Interviewer: A tyrosine on the target's sheet lies beneath several binder side chains, close to an exposed strand edge. The target is the THUMP domain of a probable tRNA sulfurtransferase from Acholeplasma laidlawii.

Target: DEVIKQLGYVSGIHSFSYIYKTTKDIESIAQLAKEVIQKEVKLPTTFKIETKRTDKNYPLKSLEISQKVASLVLPSFDGLKVEVRNPETVLDIELRSEGTYIYVGK

Starting minibinder: MSLMAVAEDAIARMNATGDMDVELNDPNPPRRRDGNVARLVVAAVLTDRRGRRRLALIVVIRRRRGGRARTHTHVVLAPDQ

A model of the two together, with the target as the first chain:
Amino acid sequence: DEVIKQLGYVSGIHSFSYIYKTTKDIESIAQLAKEVIQKEVKLPTTFKIETKRTDKNYPLKSLEISQKVASLVLPSFDGLKVEVRNPETVLDIELRSEGTYIYVGK
Amino acid sequence: MSLMAVAEDAIARMNATGDMDVELNDPNPPRRRDGNVARLVVAAVLTDRRGRRRLALIVVIRRRRGGRARTHTHVVLAPDQ
């Protein structure tokens, strides 16, 4: 990925990851989260889901989204352990009006 | 320097490479403060040398510790597909 290589030369940029997009449906978000964990996260790990919601019309609050997605994701992986205070891995969910983005955060 | 100014500066530096064209595409970027941590997420469109447009997020995180602040800029980019 040539762009990632070029970003490595840019002063002031500290880290990089890939972003993935899906709809705002909780089941779809959970499915993509599972796929991202499979592709990007080394197991075993402690983890936390961080959700930010910019779509003010969405019926669930950020914490509710995080909790529902975590409950759907955890059964698929023996190597995940929830850790709220000092997680090794943070999975970021950005719920916006146009859709939902998921990435491994820092 | 504000979190938005940091994001704009990062975009300017990316554009200065000559290898990509990064354009803000976020009318109301979300901001959040949680204790000693402030975070800004800005959506952008990155166009590579081949003209392919890719979604990017510029994530600026400022953490305060012991009266000092450290700013971390994380770039999240749609995979090359």

Designer: That tyrosine is Y103, and the binder's fifth strand pairs with the edge, along target H14 to I19. Every structure here, and every gain, loss or tie, is computed rather than measured.

Interviewer: The first round mutates the binder with L57F, A78W and P79V. L57, in strand four, touches target I19 and Y103. In the tail, A78 grazes target Y18 and I19, and P79 meets Y18 and Y20.

Designer: They come out level in the prediction, so the parent sequence stays. F57 adds target E94 and W78 spreads over I19 to K21 and Y101, while V79 loses Y20. Gains and losses may cancel.

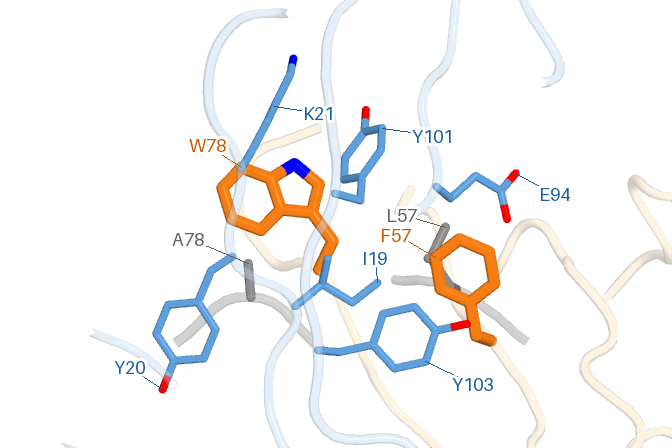
L57F and A78W, old side chains gray and new orange, with target I19, K21, Y101 and Y103 in blue. Dashes in these pictures mark polar contacts in a single prediction; the text counts only contacts that most of the models share.

Interviewer: What about R13F, R39D and V75Q? Helix residue R13 brushes target V10 and S11, R39 in strand three sits near target K52, and V75, on the pairing strand, touches target I13.

Designer: That comes out far behind, with no reliable pose. Polar glutamine in a hydrophobic spot is one suspect, though no mutation is isolated.

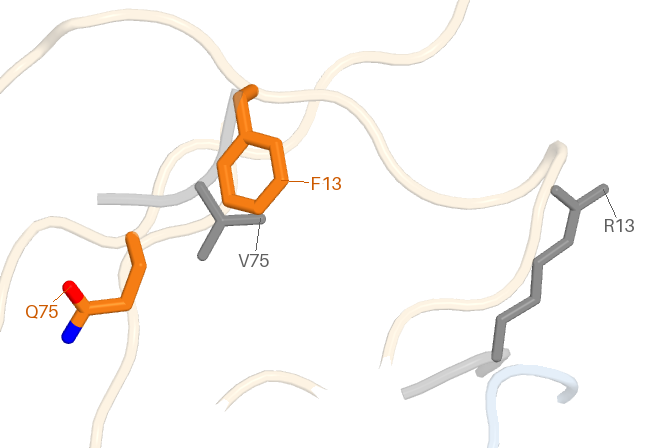
V75Q and R13F, with the old binder overlaid on the new pose and no target residue near enough to draw.

Interviewer: And M14L, R63W and H74Q? M14 rests on target L7, V10 and I13, R63 hydrogen-bonds to the target's K106 backbone, and H74 to its S15 and S17.

Designer: Far behind in the prediction. The binder has no dependable placement, perhaps because three anchors change at once.

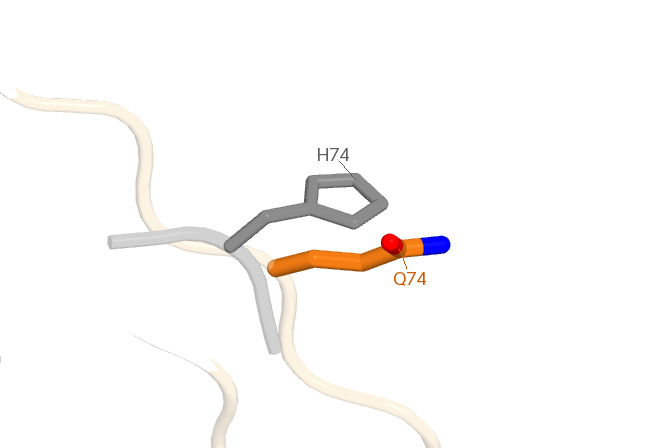
H74Q, with the old binder overlaid on the new pose and no target residue within drawing range.

Interviewer: T17Y changes a helix residue that only skims target V10.

Designer: It comes out even. The ring reaches target Q6, Y9 and V10, but covering this rim apparently adds little.

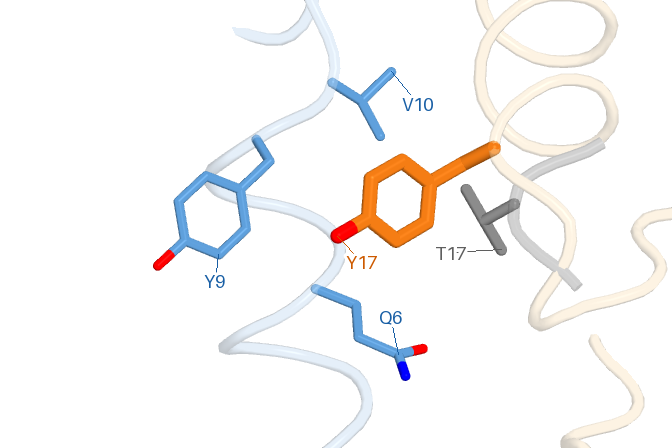
T17Y with target Q6, Y9 and V10.

Interviewer: How does V75S fare, replacing the valine against target I13?

Designer: It falls behind, without a trustworthy pose. Serine is smaller, polar and less suited to strands, so both packing and pairing may suffer.

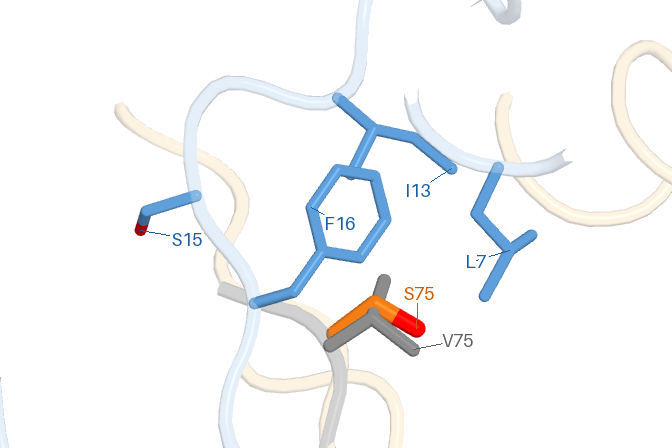
V75S with target L7, I13, S15 and F16.

Interviewer: D19N neutralizes a loop residue lying against target Q6.

Designer: The prediction is a tie. Asparagine hydrogen-bonds to that glutamine, possibly just replacing a bond to water.

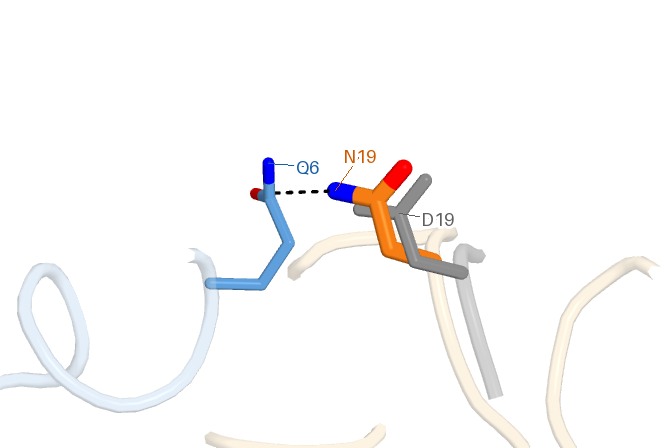
D19N with target Q6.

Interviewer: What of A78I, where alanine grazes target Y18 and I19?

Designer: It comes out far behind, and the pose is uncertain. Tryptophan is tolerated here alongside other mutations, so branching near the backbone seems a likelier problem than size.

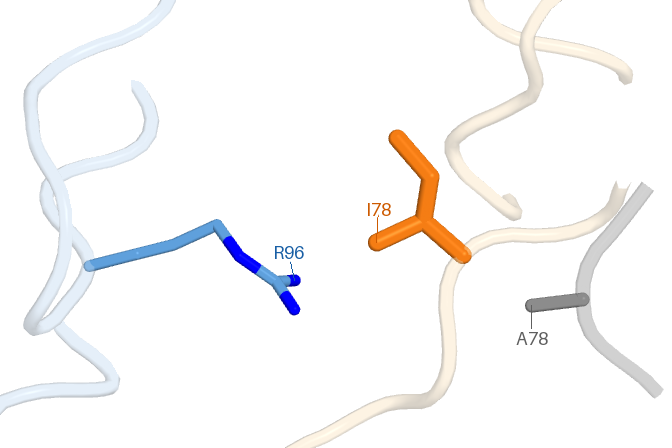
A78I with target R96, the old binder overlaid on the new pose.

Interviewer: D19F replaces the aspartate beside target Q6 with a ring.

Designer: Level with the parent sequence. Phenylalanine adds target E2 and V3, but binder M20, V76 and P79 each lose contact elsewhere, which may offset that.

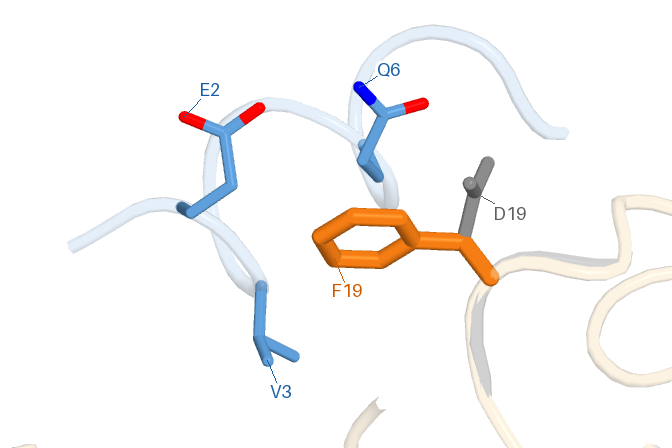
D19F with target E2, V3 and Q6, the old binder overlaid on the new pose.

Interviewer: Suppose D19F comes with P79K, removing the proline on target Y18 and Y20?

Designer: The prediction hardly moves. Lysine keeps target Y18 only, suggesting that the Y20 contact is dispensable.

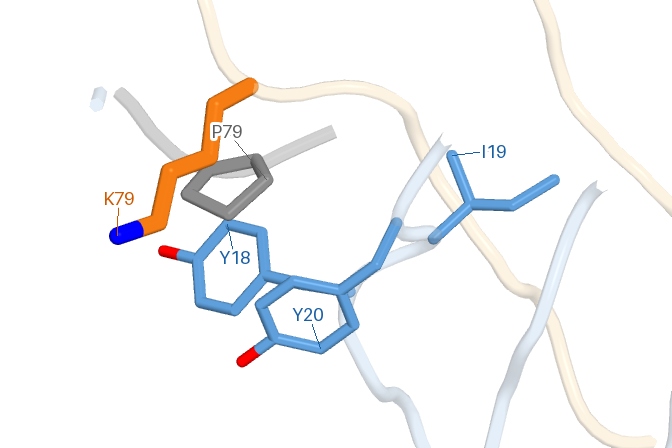
P79K with target Y18, I19 and Y20.

Interviewer: Take D48N and R49N. D48, in strand three, brushes target V3, and loop residue R49 has no lasting partner.

Designer: The pair probably comes out behind. Neither asparagine gains a partner, and binder V76 and P79 slip off target Y18, so any effect looks indirect.

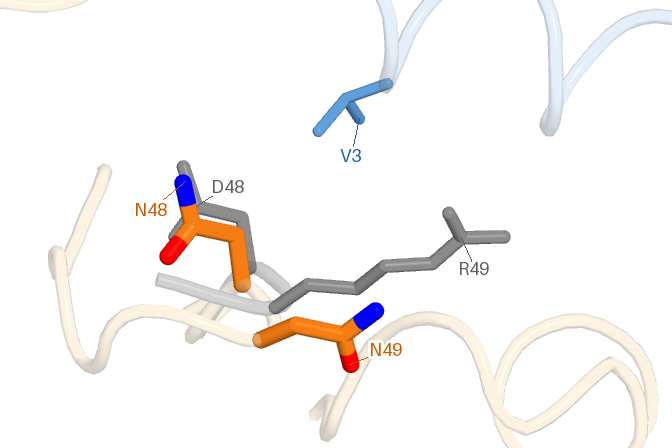
D48N and R49N with target V3, the old binder overlaid on the new pose.

Interviewer: Now R13L, H72L and L77W. R13 skims target V10 and S11. On the pairing strand, H72 touches target H14 and bonds to S15, while L77 meets target V3 and I4.

Designer: They come out behind in the prediction. L13 settles on target V10 and G12, and W77 adds target D1 and Y18, but L72 loses the hydrogen bond. Tryptophan may crowd its neighbours, since binder L57 and V76 also shed contacts.

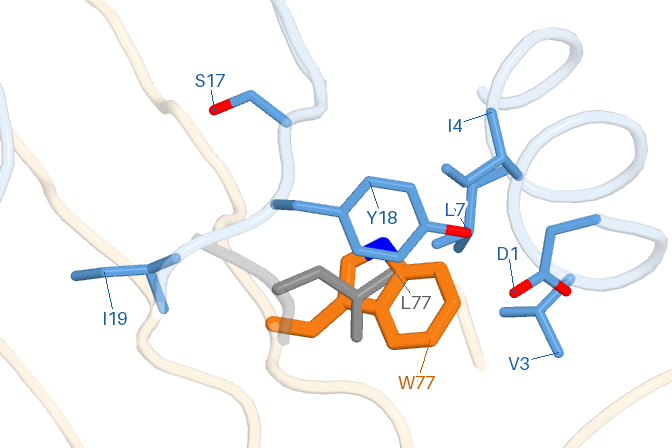
L77W with target D1, V3, I4 and Y18.

Interviewer: What about R32V, D34R and L55E? In strand two, R32 grazes target T51 and K52, and D34 has no regular partner. L55, in strand four, leans on target Y101.

Designer: This set comes out ahead and becomes the parent sequence. E55 forms a salt bridge with target K21, while V32 and R34 hardly engage. The charge pairing is a plausible cause, though untested alone.

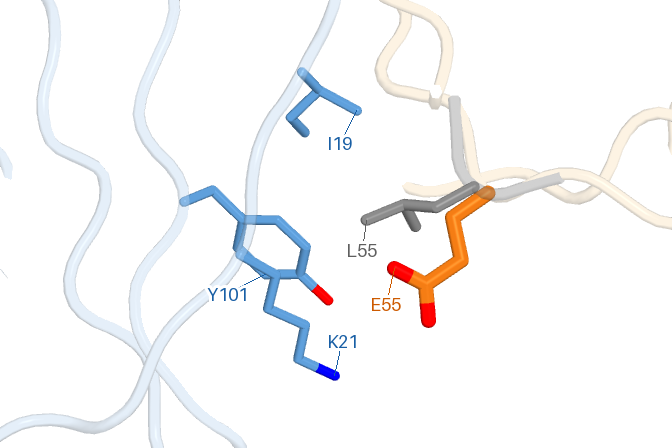
L55E with target I19, K21 and Y101.

Interviewer: Then D19H, P30S and H72R, whose old residues touch target Q6, T54 and H14 respectively?

Designer: The prediction puts them ahead, and all carry forward. H19 and R72 keep those partners, while S30, in strand two, meets target K52 and hydrogen-bonds to E94. Binder V41 gains a backbone bond to target R96, so removing proline may let the sheet settle closer.

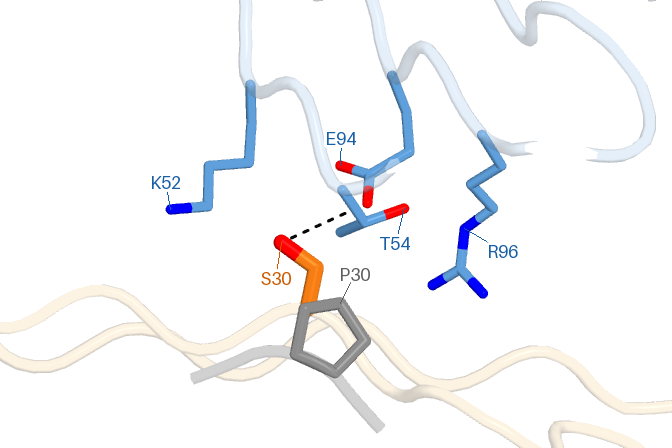
P30S with target K52, T54, E94 and R96.

Interviewer: This round has V76A and D80P. V76 covers target S17 to I19 and Y103, and the tail's D80 sits near target D1.

Designer: They come out ahead and join the parent sequence. A76 retains target I19 and Y103, and P80 rests on target D1 and Y18. Relief of repulsion between the aspartates may help, but the alanine could contribute too.

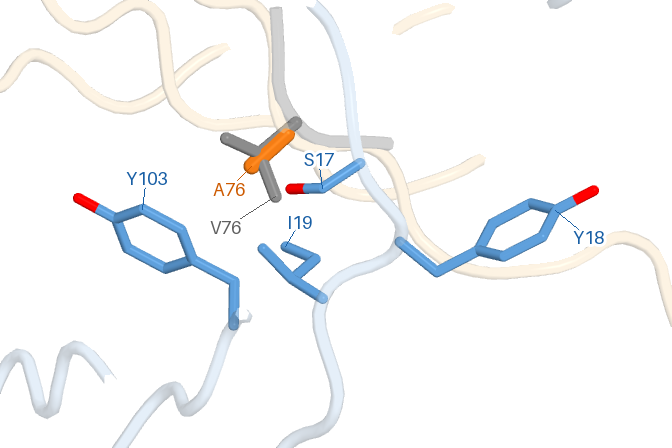
V76A with target S17, Y18, I19 and Y103.

Interviewer: And T17M, V41Y and L57M? T17 skims target V10, V41 in strand three touches target E94, and L57 lies across target I19, Y101 and Y103.

Designer: That variant lands far behind. M17 engages target V10, but Y41 makes only glancing contact and M57 loses both tyrosines. The sheets probably fit together less well.

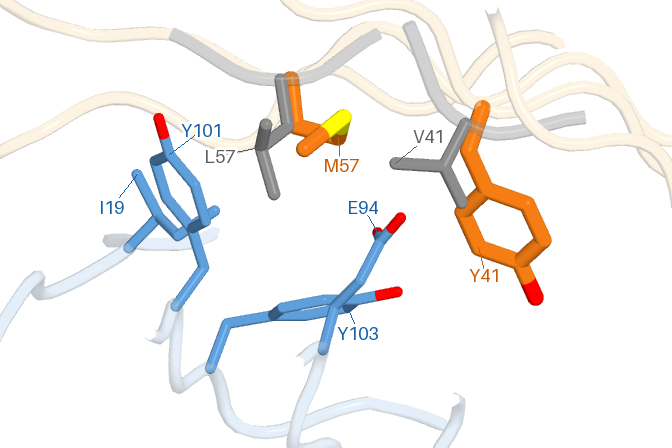
L57M and V41Y with target I19, E94, Y101 and Y103.

Interviewer: T71Y, T73Y and H74Q all sit on the pairing strand. T71 brushes target H14, T73 pairs with target H14 and S15, and H74 contacts target S15 to S17 and Y103.

Designer: Slightly behind in the prediction. Backbone pairing survives, Y73 adds target G12, and Y71 finds no partner. Q74 trades target S15 and F16 for backbone bonds to V104 and K106, perhaps a poorer exchange.

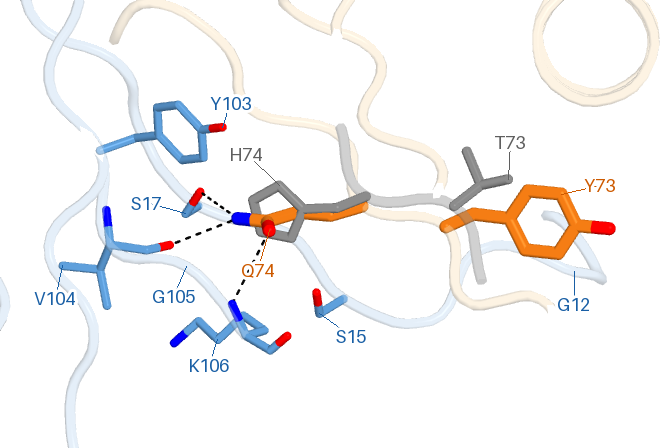
H74Q and T73Y with target G12, S15, S17, V104 and K106.

Interviewer: V75W enlarges the valine against target I13.

Designer: It comes out behind. Tryptophan keeps the strand pairing and reaches target L7 and F16, but leaves I13, and binder M20 loses target L7. Given the serine result, this spot seems to suit something both hydrophobic and compact.

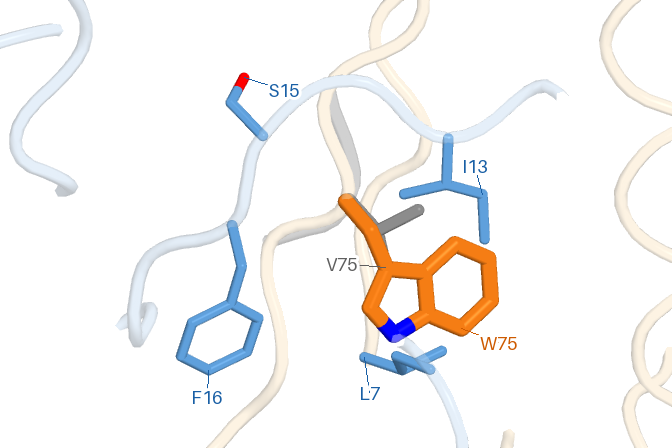
V75W with target L7, I13, S15 and F16.

Interviewer: What about R39T? The arginine now forms a salt bridge with target D92 and a hydrogen bond with Y103, while pressing against K52.

Designer: Threonine comes out ahead in the prediction and is kept. It gives up both bonds but still touches target K52. Removing a positive charge beside that lysine likely outweighs the loss.

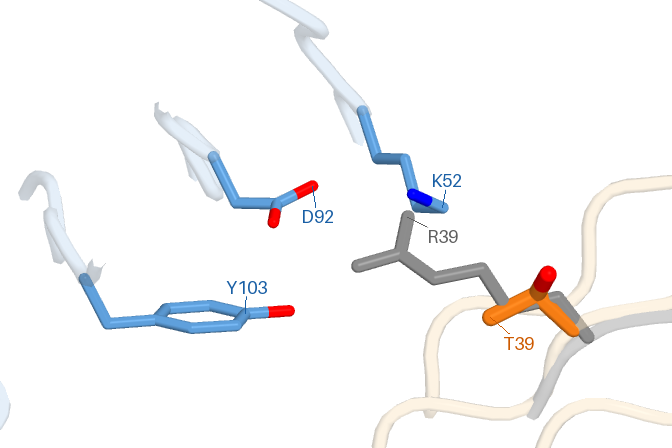
R39T with target K52, D92 and Y103.

Interviewer: Which design is best overall?

Designer: The one carrying D19H, P30S, R32V, D34R, R39T, L55E, H72R, V76A and D80P. It comes out far ahead of the start, with a confidently predicted interface.

Its sequence: MSLMAVAEDAIARMNATGHMDVELNDPNPSRVRRGNVATLVVAAVLTDRRGRRREALIVVIRRRRGGRARTRTHVALAPPQ

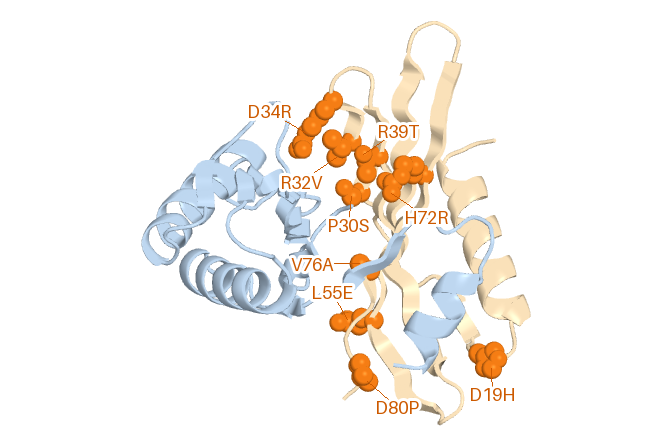
The final complex, target pale blue and binder pale orange, with side chains that differ from the start as orange spheres.

Interviewer: So what does this target want from a binder?

Designer: The predictions favor a strand whose residues 73, 75 and 77 pair with the backbone of target H14 to I19, with compact, hydrophobic valine at 75 and histidine at 74 bonding to the target's serines. On one side, binder M14, M20, L46 and L77 cover the hydrophobic patch of target V3, L7, V10 and I13. On the other, binder L57, V59 and A76 surround target Y103, with small V41 nearby.

Around that core, they favor compatible charges: glutamate at 55 facing target K21, and neutral residues at 39 and 80 beside target K52 and D1, although only the change at 39 is tested alone. They disfavor polar or bulky residues at 75 and isoleucine at 78, and less certainly large rings at 41 and 77. Extra rim contacts from 17 or 19 alone bring no predicted gain.